The target is a thermonuclease family protein from a Bacteroidales bacterium, and the sequence shown may be one domain of it. The binder, an antibody Fv, faces a site of helices and loops where acidic side chains lie beside a hydrophobic patch.

Target: MLIIGIVLLLFQSPEYTGTIIHVTDGDTFVLQCEQGSIKIRMDGIDAPEKDQPFGSESTNFMKQYLYKKSTVKTNGVDRYGRTIGTLYVDGININLLSVQKGYSWHFKKYSSDPELSSAEVQAKKEKKGLWEDPDAIAPWEWRKLNSK

Starting Fv: VH: EVQLQESGPSLVKPSQTLSLTCSVTGDSLTSPGLSWIRKFPGNKLEYMGYIYRGAGPKYHPSLKSRISITRDTSKNQYYLQLNSVTTEDTATYYCARTTLRYWGQGTSVTVSS VL: DIVLTQSPATLSVTPGDSVSLSCRASQSVGKLLHWYQQKSHESPRLLIKYTSTLMSGIPSRFSGSGSGTDFTLSINSVETEDFGMYFCQQVKNSHRTFGGGTKLEIK

Predicted complex (target, then binder):
């Protein structure tokens, strides 16, 4: 009986603790940890692209966490080889905070997280961040418009 | 109805600083972000830069060394400063929402000695 | 920087004519291009966003098409209120560069 409980605890999703050494954009960064440098894609959110409206602002929001001790709770690897995860700094879920403050969208194609959905609805209602623009365009639509 | 109104001097001497104000009025719950655009003689438009309500400014690279866009949220006002002007800075200056959906009526500025 | 070249510089037409205005980009902008109208003594007015999305309140005789480097604004049956300047703008990067404009004038 106790053996089954112990085995289940050993199969928890890995966490990485380290320091953010590079911010690529509002939802992608590099974590330097004991295992080396790991490229992280933030789970469940989609930030404006760097050249998209509010894109540099979303990137700068993430840059405040440069060189901070951070924890990433992983949730697999995407088709491009990036580790998917949720970023925590000082116990705060930064994926969620980014949506709450209007620096990212809830990426509903890949996430049904009700907390991210509620945060997005509230940020839009309060016209936070990127939602200041009544014609805000989602990053996945921007990527379609930017392709030939 | 939201309204944007540019104000400032109509004449500035070369090498001086051009300072303009954009006043935002109307039934708005929040102060929107703002862009500055100018139209030269000969009908050429230039996007000068923008500032969001909750984030700092971004400038066109050709102006970055001379331009400052700032705001006073308590007055619902936005400001443009352009340093070291030359006659090539003669233009009609507009403020607009960051989406460029709503524009002020423009203010004409001449730079001459 | 991305350069937008509009042609023709001036287009003289009679009301009722259908016209096309060209905008060419020096490098691909995908569909990240807007069109503006500026009539005499007025501020610019956004007509079309992202190549082909007509803004609310803009007459359906206006349409946009294109992709990459070549874009067209079309006006089906020009009306007297349509005369003025037309500008394209790229929104692929933060320069938000405008084209040089096309003047649509009465013949």
């Amino acid at each position: 009986m106790l053996i089954i409980g112990i085995v289940l605890l050993l199969f928890q999703s890995p966490e990485y603790t380290g320091t953010i050494i590079h911010v690529t954009d509002g939802d992608t960064f590099v974590l330097q940890c004991e295992q080396g440098s790991i490229k992280i894609r933030m789970d469940g959110i989609d930030a404006p692209e760097k050249d998209q409206p509010f894109g540099s602002e979303s990137t700068n929001f993430m840059k405040q966490y440069l060189y901070k001790k951070s924890t990433v709770k992983t949730n697999g690897v995407d088709r491009y080889g990036r580790t998917i995860g949720t970023l925590y700094v000082d116990g705060i879920n930064i994926n969620l905070l980014s949506v709450q403050k209007g620096y990212s969208w809830h990426f509903k194609k890949y996430s049904s997280d009700p907390e991210l959905s509620s945060a997005e609805v509230q940020a839009k209602k309060e016209k936070k961040g990127l939602w200041e623009d009544p014609d805000a365009i989602a990053p996945w639509e921007w990527r379609k418009l930017n392709s030939k | 109805e939201v309204q944007l109104q540019e104000s400032g001097p109509s004449l500035v001497k070369p090498s001086q600083t051009l300072s303009l104000t954009c006043s935002v009025t109307g039934d708005s719950l929040t102060s929107p972000g703002l862009s500055w655009i100018r139209k030269f003689p000969g009908n050429k438009l230039e996007y000068m830069g923008y500032i969001y309500r909750g984030a700092g400014p971004k400038y066109h690279p050709s102006l970055k060394s001379r331009i400052s866009i700032t705001r006073d949220t308590s007055k619902n006002q936005y400001y443009l400063q352009l340093n070291s002007v030359t006659t090539e800075d003669t233009a009609t200056y507009y403020c607009a929402r960051t989406t460029l959906r709503y524009w002020g009526q423009g203010t004409s500025v001449t730079v001459s000695s | 920087d991305i350069v937008l070249t509009q042609s023709p510089a001036t287009l003289s037409v009679t009301p009722g004519d259908s016209v096309s205005l060209s905008c060419r980009a020096s490098q691909s902008v995908g569909k990240l291009l807007h069109w503006y109208q500026q009539k005499s003594h007025e501020s610019p007015r956004l007509l079309i966003k992202y190549t082909s999305t007509l803004m609310s309140g803009i007459p359906s005789r206006f349409s946009g098409s294109g992709s990459g480097t070549d874009f067209t604004l079309s006006i089906n049956s020009v009306e007297t209120e349509d005369f003025g300047m037309y500008f394209c703008q790229q929104v692929k990067n933060s320069h938000r560069t405008f084209g040089g404009g096309t003047k649509l004038e009465i013949k």

All structures and binding effects here are inferred by computation, not observed in experiments. Binder residues are marked VH or VL, and unmarked residues belong to the target. Numbering is sequential along each chain rather than by an antibody scheme. Each mutant is built on the baseline, the best design so far.

## VL S28Q

Q: VL S28, in CDR-L1, rests against K148. Does VL S28Q impair predicted binding?

A: No; predicted binding is left intact, and the baseline stays. Glutamine meets the same lysine, so its extra length seems to add little.

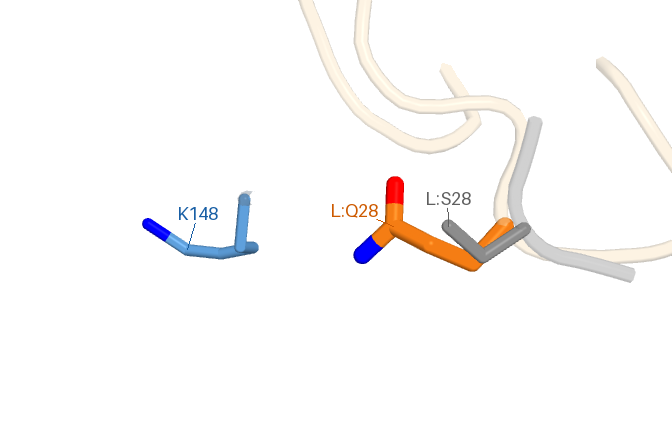
VL S28Q beside K148, with the old side chain gray, the new one orange and target residues blue. Here and below, any dashes link polar atoms that lie close in one sampled model; the text goes by what most predictions agree on, which may be fewer bonds.

## VL K92I

Q: VL K92, in CDR-L3, hydrogen-bonds to N146. How does the VL K92I mutant fare against the baseline?

A: It is predicted to fare far worse and is dropped. No reliable bound arrangement emerges. Isoleucine's side chain cannot hydrogen-bond, which may explain the loss.

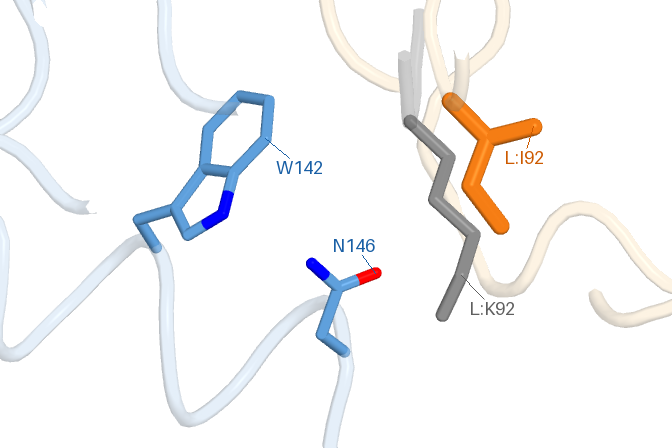
VL K92I with target residues W142 and N146.

## VL H95N

Q: VL H95, in CDR-L3, has no lasting contact with the target. What does VL H95N do to affinity?

A: It leaves predicted affinity about unchanged and is not kept. Asparagine also stays clear of the target, probably why the replacement matters little.

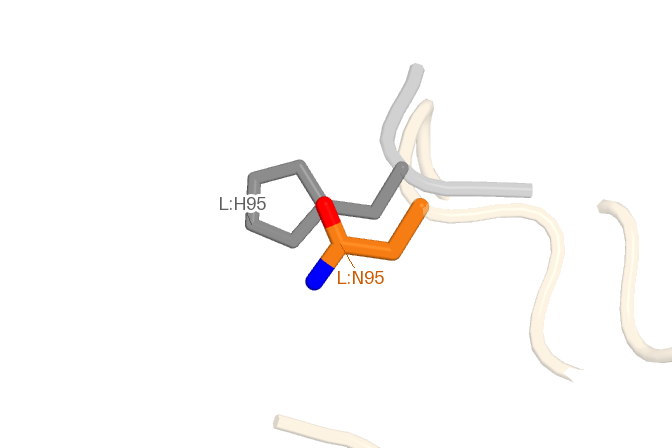
VL H95N, with no target residue near enough to draw.

## VL G30E and VL V91W

Q: VL G30, in CDR-L1, grazes L145, N146 and S147, while VL V91, in CDR-L3, grazes D51 and W142. Do VL G30E and VL V91W together impair binding?

A: Yes, predicted binding is severely impaired, and both are dropped. The Fv cannot be placed with confidence. Added bulk or charge may be responsible, but neither replacement can be singled out.

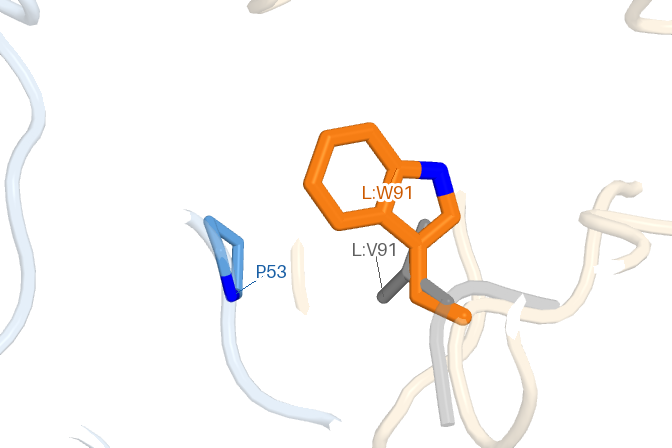
VL V91W near P53, with the mutant laid onto the baseline's pose.

## VL Y50W

Q: VL Y50, in CDR-L2, lies against the hydrophobic I137 and L145. How does VL Y50W fare?

A: Far worse in the prediction, so tyrosine stays. The modelled complex is too uncertain to assign contacts. The larger indole ring may not fit where tyrosine does.

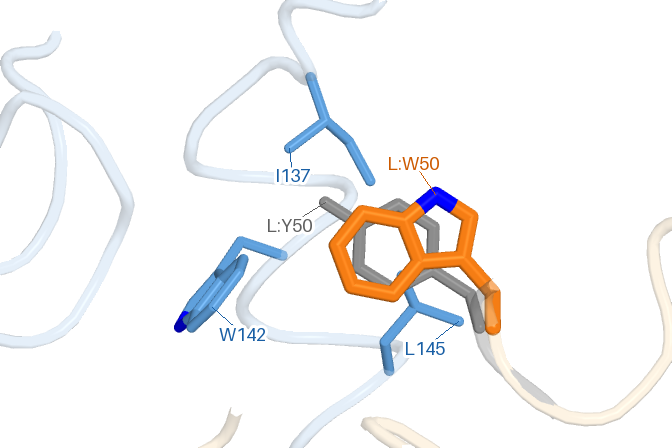
VL Y50W with I137, W142 and L145.

## VH T99D

Q: VH T99, in CDR-H3, sits against D133. What does VH T99D do to affinity?

A: It lowers predicted affinity and is discarded. Aspartate only brushes D133 and P134, and the backbone hydrogen bond from VH G33 to E132 disappears. This acidic loop probably repels another negative charge.

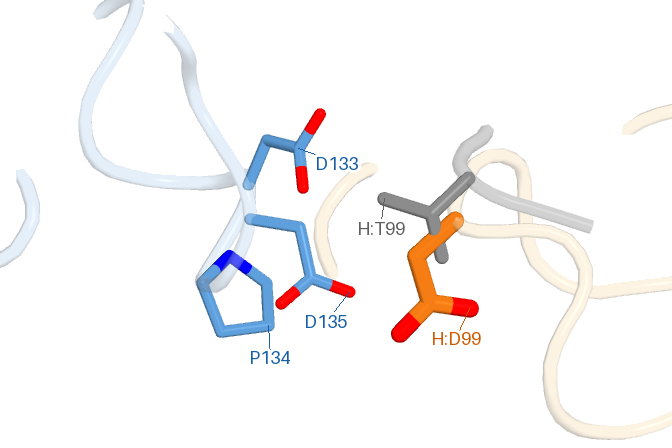
VH T99D with D133, P134 and D135.

## VH G33A and VH T99S

Q: VH G33, in CDR-H1, hydrogen-bonds through its backbone to E132, and VH T99 contacts D133. Do VH G33A and VH T99S together impair binding?

A: No, they improve predicted binding, and both enter the baseline. Alanine touches E132 only lightly, serine settles against D135, and VH R53 gains a salt bridge to E132. A small, uncharged serine may suit the acidic loop, though the two replacements' effects cannot be separated.

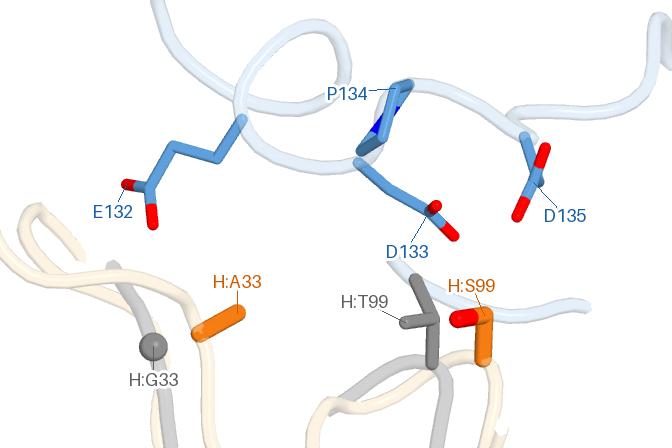
VH T99S and VH G33A with E132, D133, P134 and D135.

## VL G30Q

Q: VL G30 now skims L145, N146 and K148. How does VL G30Q fare compared with the baseline?

A: It is predicted to fare about equally and is not kept. Glutamine lies against N146 and K148, and VH S99 gains a hydrogen bond to D135, but VH R53 loses its salt bridge to E132. These changes may cancel.

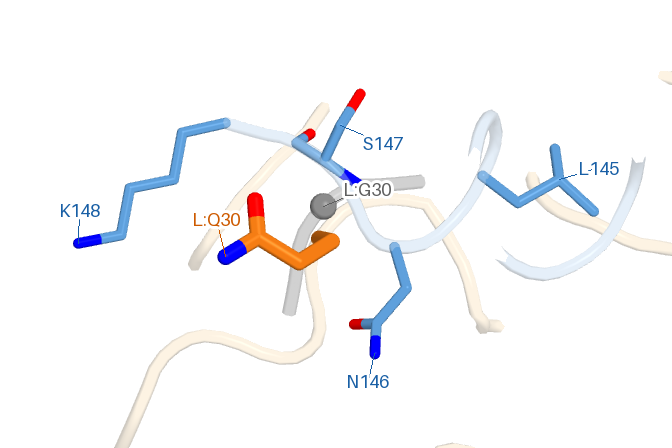
VL G30Q with L145, N146, S147 and K148.

## VL V91Y

Q: VL V91 makes glancing contact with W142. What does VL V91Y do to affinity?

A: It leaves computed affinity about the same, so valine stays. Tyrosine reaches P53, while VH S99 again gains its bond to D135 and VH R53 loses its salt bridge. There seems to be room for a ring here, without a net benefit.

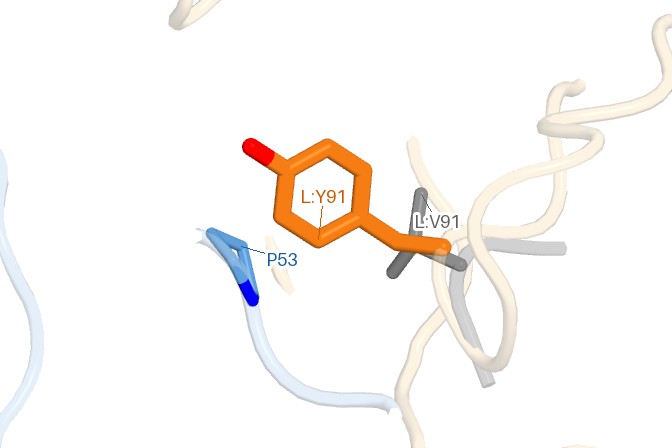
VL V91Y beside P53.

## VH R97W and VL L32I

Q: VH R97, in CDR-H3, brushes E132, while VL L32, in CDR-L1, nestles against W142, L145 and N146. Do VH R97W and VL L32I together impair binding?

A: Yes, predicted binding is impaired, and the baseline stands. Tryptophan meets P134, isoleucine keeps leucine's partners, and VH S99 gains a hydrogen bond to D135. These contacts do not explain the decline. Losing a positive charge near the acidic loop could matter, as could isoleucine's different branching.

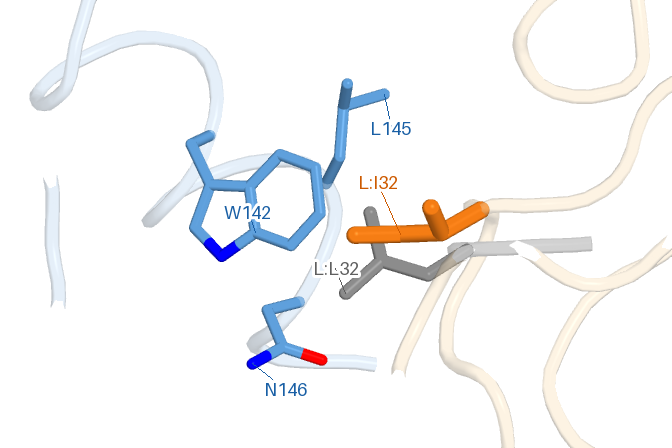
VL L32I with W142, L145 and N146.

## VH A33K and VL L32I

Q: VH A33 lightly touches E132, and VL L32 contacts W142, L145 and N146. How does a mutant with VH A33K and VL L32I fare?

A: It is predicted to fare far worse and is dropped. Both positions keep their partners, but VH R53 loses its hydrogen bond to the K127 backbone and its own backbone bond to E132. The long lysine may disturb VH R53, although isoleucine could share the blame.

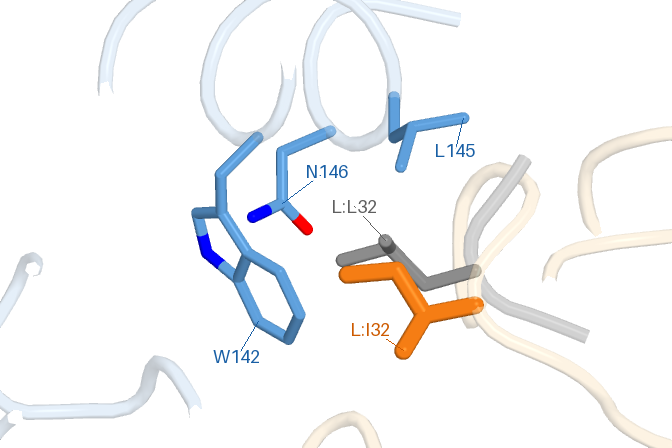
VL L32I beside W142, L145 and N146.

## VL N93K

Q: VL N93, in CDR-L3, just reaches D51. What does VL N93K do to affinity?

A: It raises predicted affinity and joins the baseline. Lysine itself only grazes D51, but neighbouring VL S94 gains backbone and side-chain hydrogen bonds to that aspartate. The positive charge plausibly draws the loop toward D51, outweighing the accompanying loss of the salt bridge between VH R53 and E132.

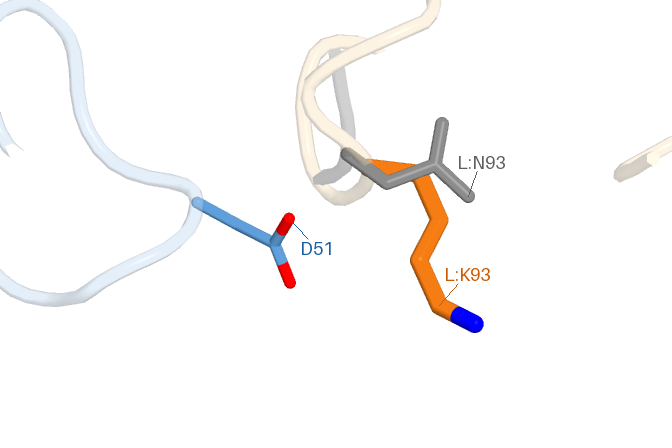
VL N93K beside D51.

## VL L32I and VL S94Y

Q: VL L32 rests on W142, L145 and N146, and VL S94 hydrogen-bonds to D51. Do VL L32I and VL S94Y together impair binding?

A: Yes, modelled binding is greatly impaired, and neither is kept. Isoleucine retains the same partners, but tyrosine makes no stable contact. VL K92 gains packing against N146 and VL K93 a salt bridge to D51, apparently too little to replace serine's bonds. VL L32I may also contribute.

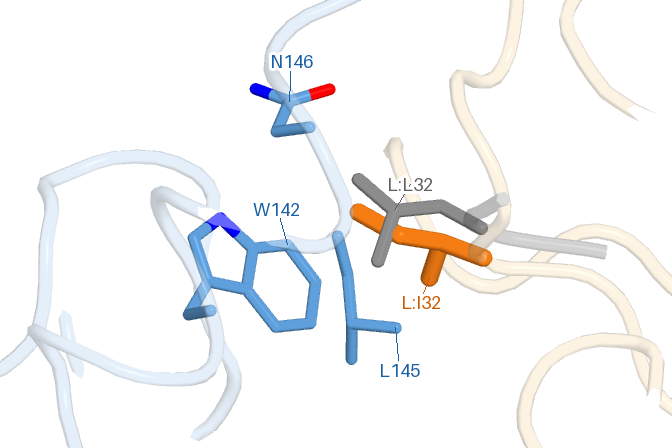
VL L32I with target residues W142, L145 and N146.

## VH S31G and VH T98I

Q: VH S31, in CDR-H1, skims E132, while VH T98, in CDR-H3, has no consistent target contact. How does a mutant with VH S31G and VH T98I fare?

A: It is predicted to fare better and becomes the baseline. Glycine still skims E132, isoleucine presses against D133, and VH S99 gains packing and a hydrogen bond with D135. A closer fit of CDR-H3 is a likely reason, though neither replacement is tested alone.

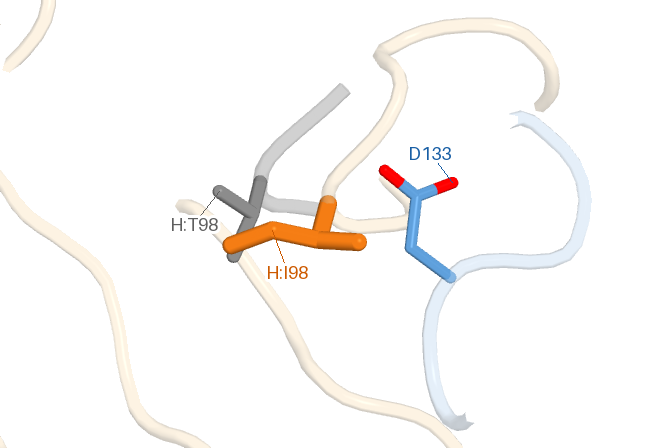
VH T98I beside D133.

## What the target wants

The best design carries VH S31G, VH G33A, VH T98I, VH T99S and VL N93K. It is predicted to bind far better than the starting Fv, with a confidently modelled interface.

Final Fv: VH: EVQLQESGPSLVKPSQTLSLTCSVTGDSLTGPALSWIRKFPGNKLEYMGYIYRGAGPKYHPSLKSRISITRDTSKNQYYLQLNSVTTEDTATYYCARISLRYWGQGTSVTVSS VL: DIVLTQSPATLSVTPGDSVSLSCRASQSVGKLLHWYQQKSHESPRLLIKYTSTLMSGIPSRFSGSGSGTDFTLSINSVETEDFGMYFCQQVKKSHRTFGGGTKLEIK

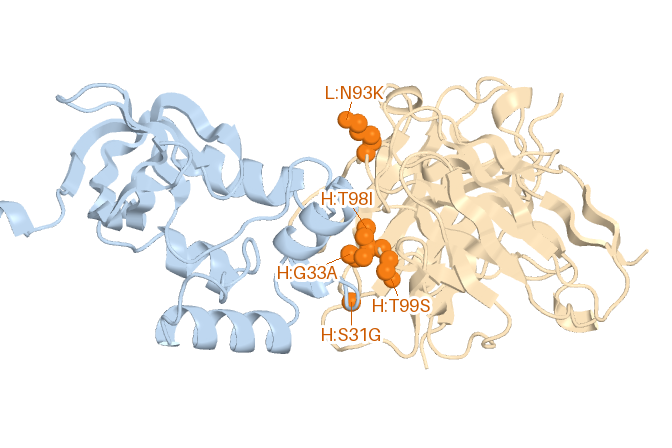
The final complex, with the target pale blue, the binder pale orange and side chains that differ from the start as orange spheres.

Along the acidic stretch from E132 to D135, the predictions favor neutral packing, hydrogen-bond donors and well-placed positive charge. Small VH A33 and VH R53 offer backbone bonds to E132, with the arginine also bonding to the K127 backbone. Aliphatic VH I98 covers D133, while small, polar VH S99 and basic VH R101 hold D135. VH Y50, VH Y52 and VH A55 cover the surface around F54 and E57, but their alternatives are untested.

On the hydrophobic patch of I137, W142 and L145, the predictions favor keeping leucine at VL 32 and tyrosine at VL 50. Polar contacts surround them: VL K31 pairs backbones with L145, and VL K92 bonds to N146. At D51, they favor basic VL K93 beside small, polar VL S94.

The predictions argue against aspartate at VH 99, tryptophan at VL 50 and isoleucine at VL 92. VL L32I appears only in losing mutants, but never alone. VH A33K, VH R97W, VL S94Y, VL G30E and VL V91W are likewise suspect only as members of pairs.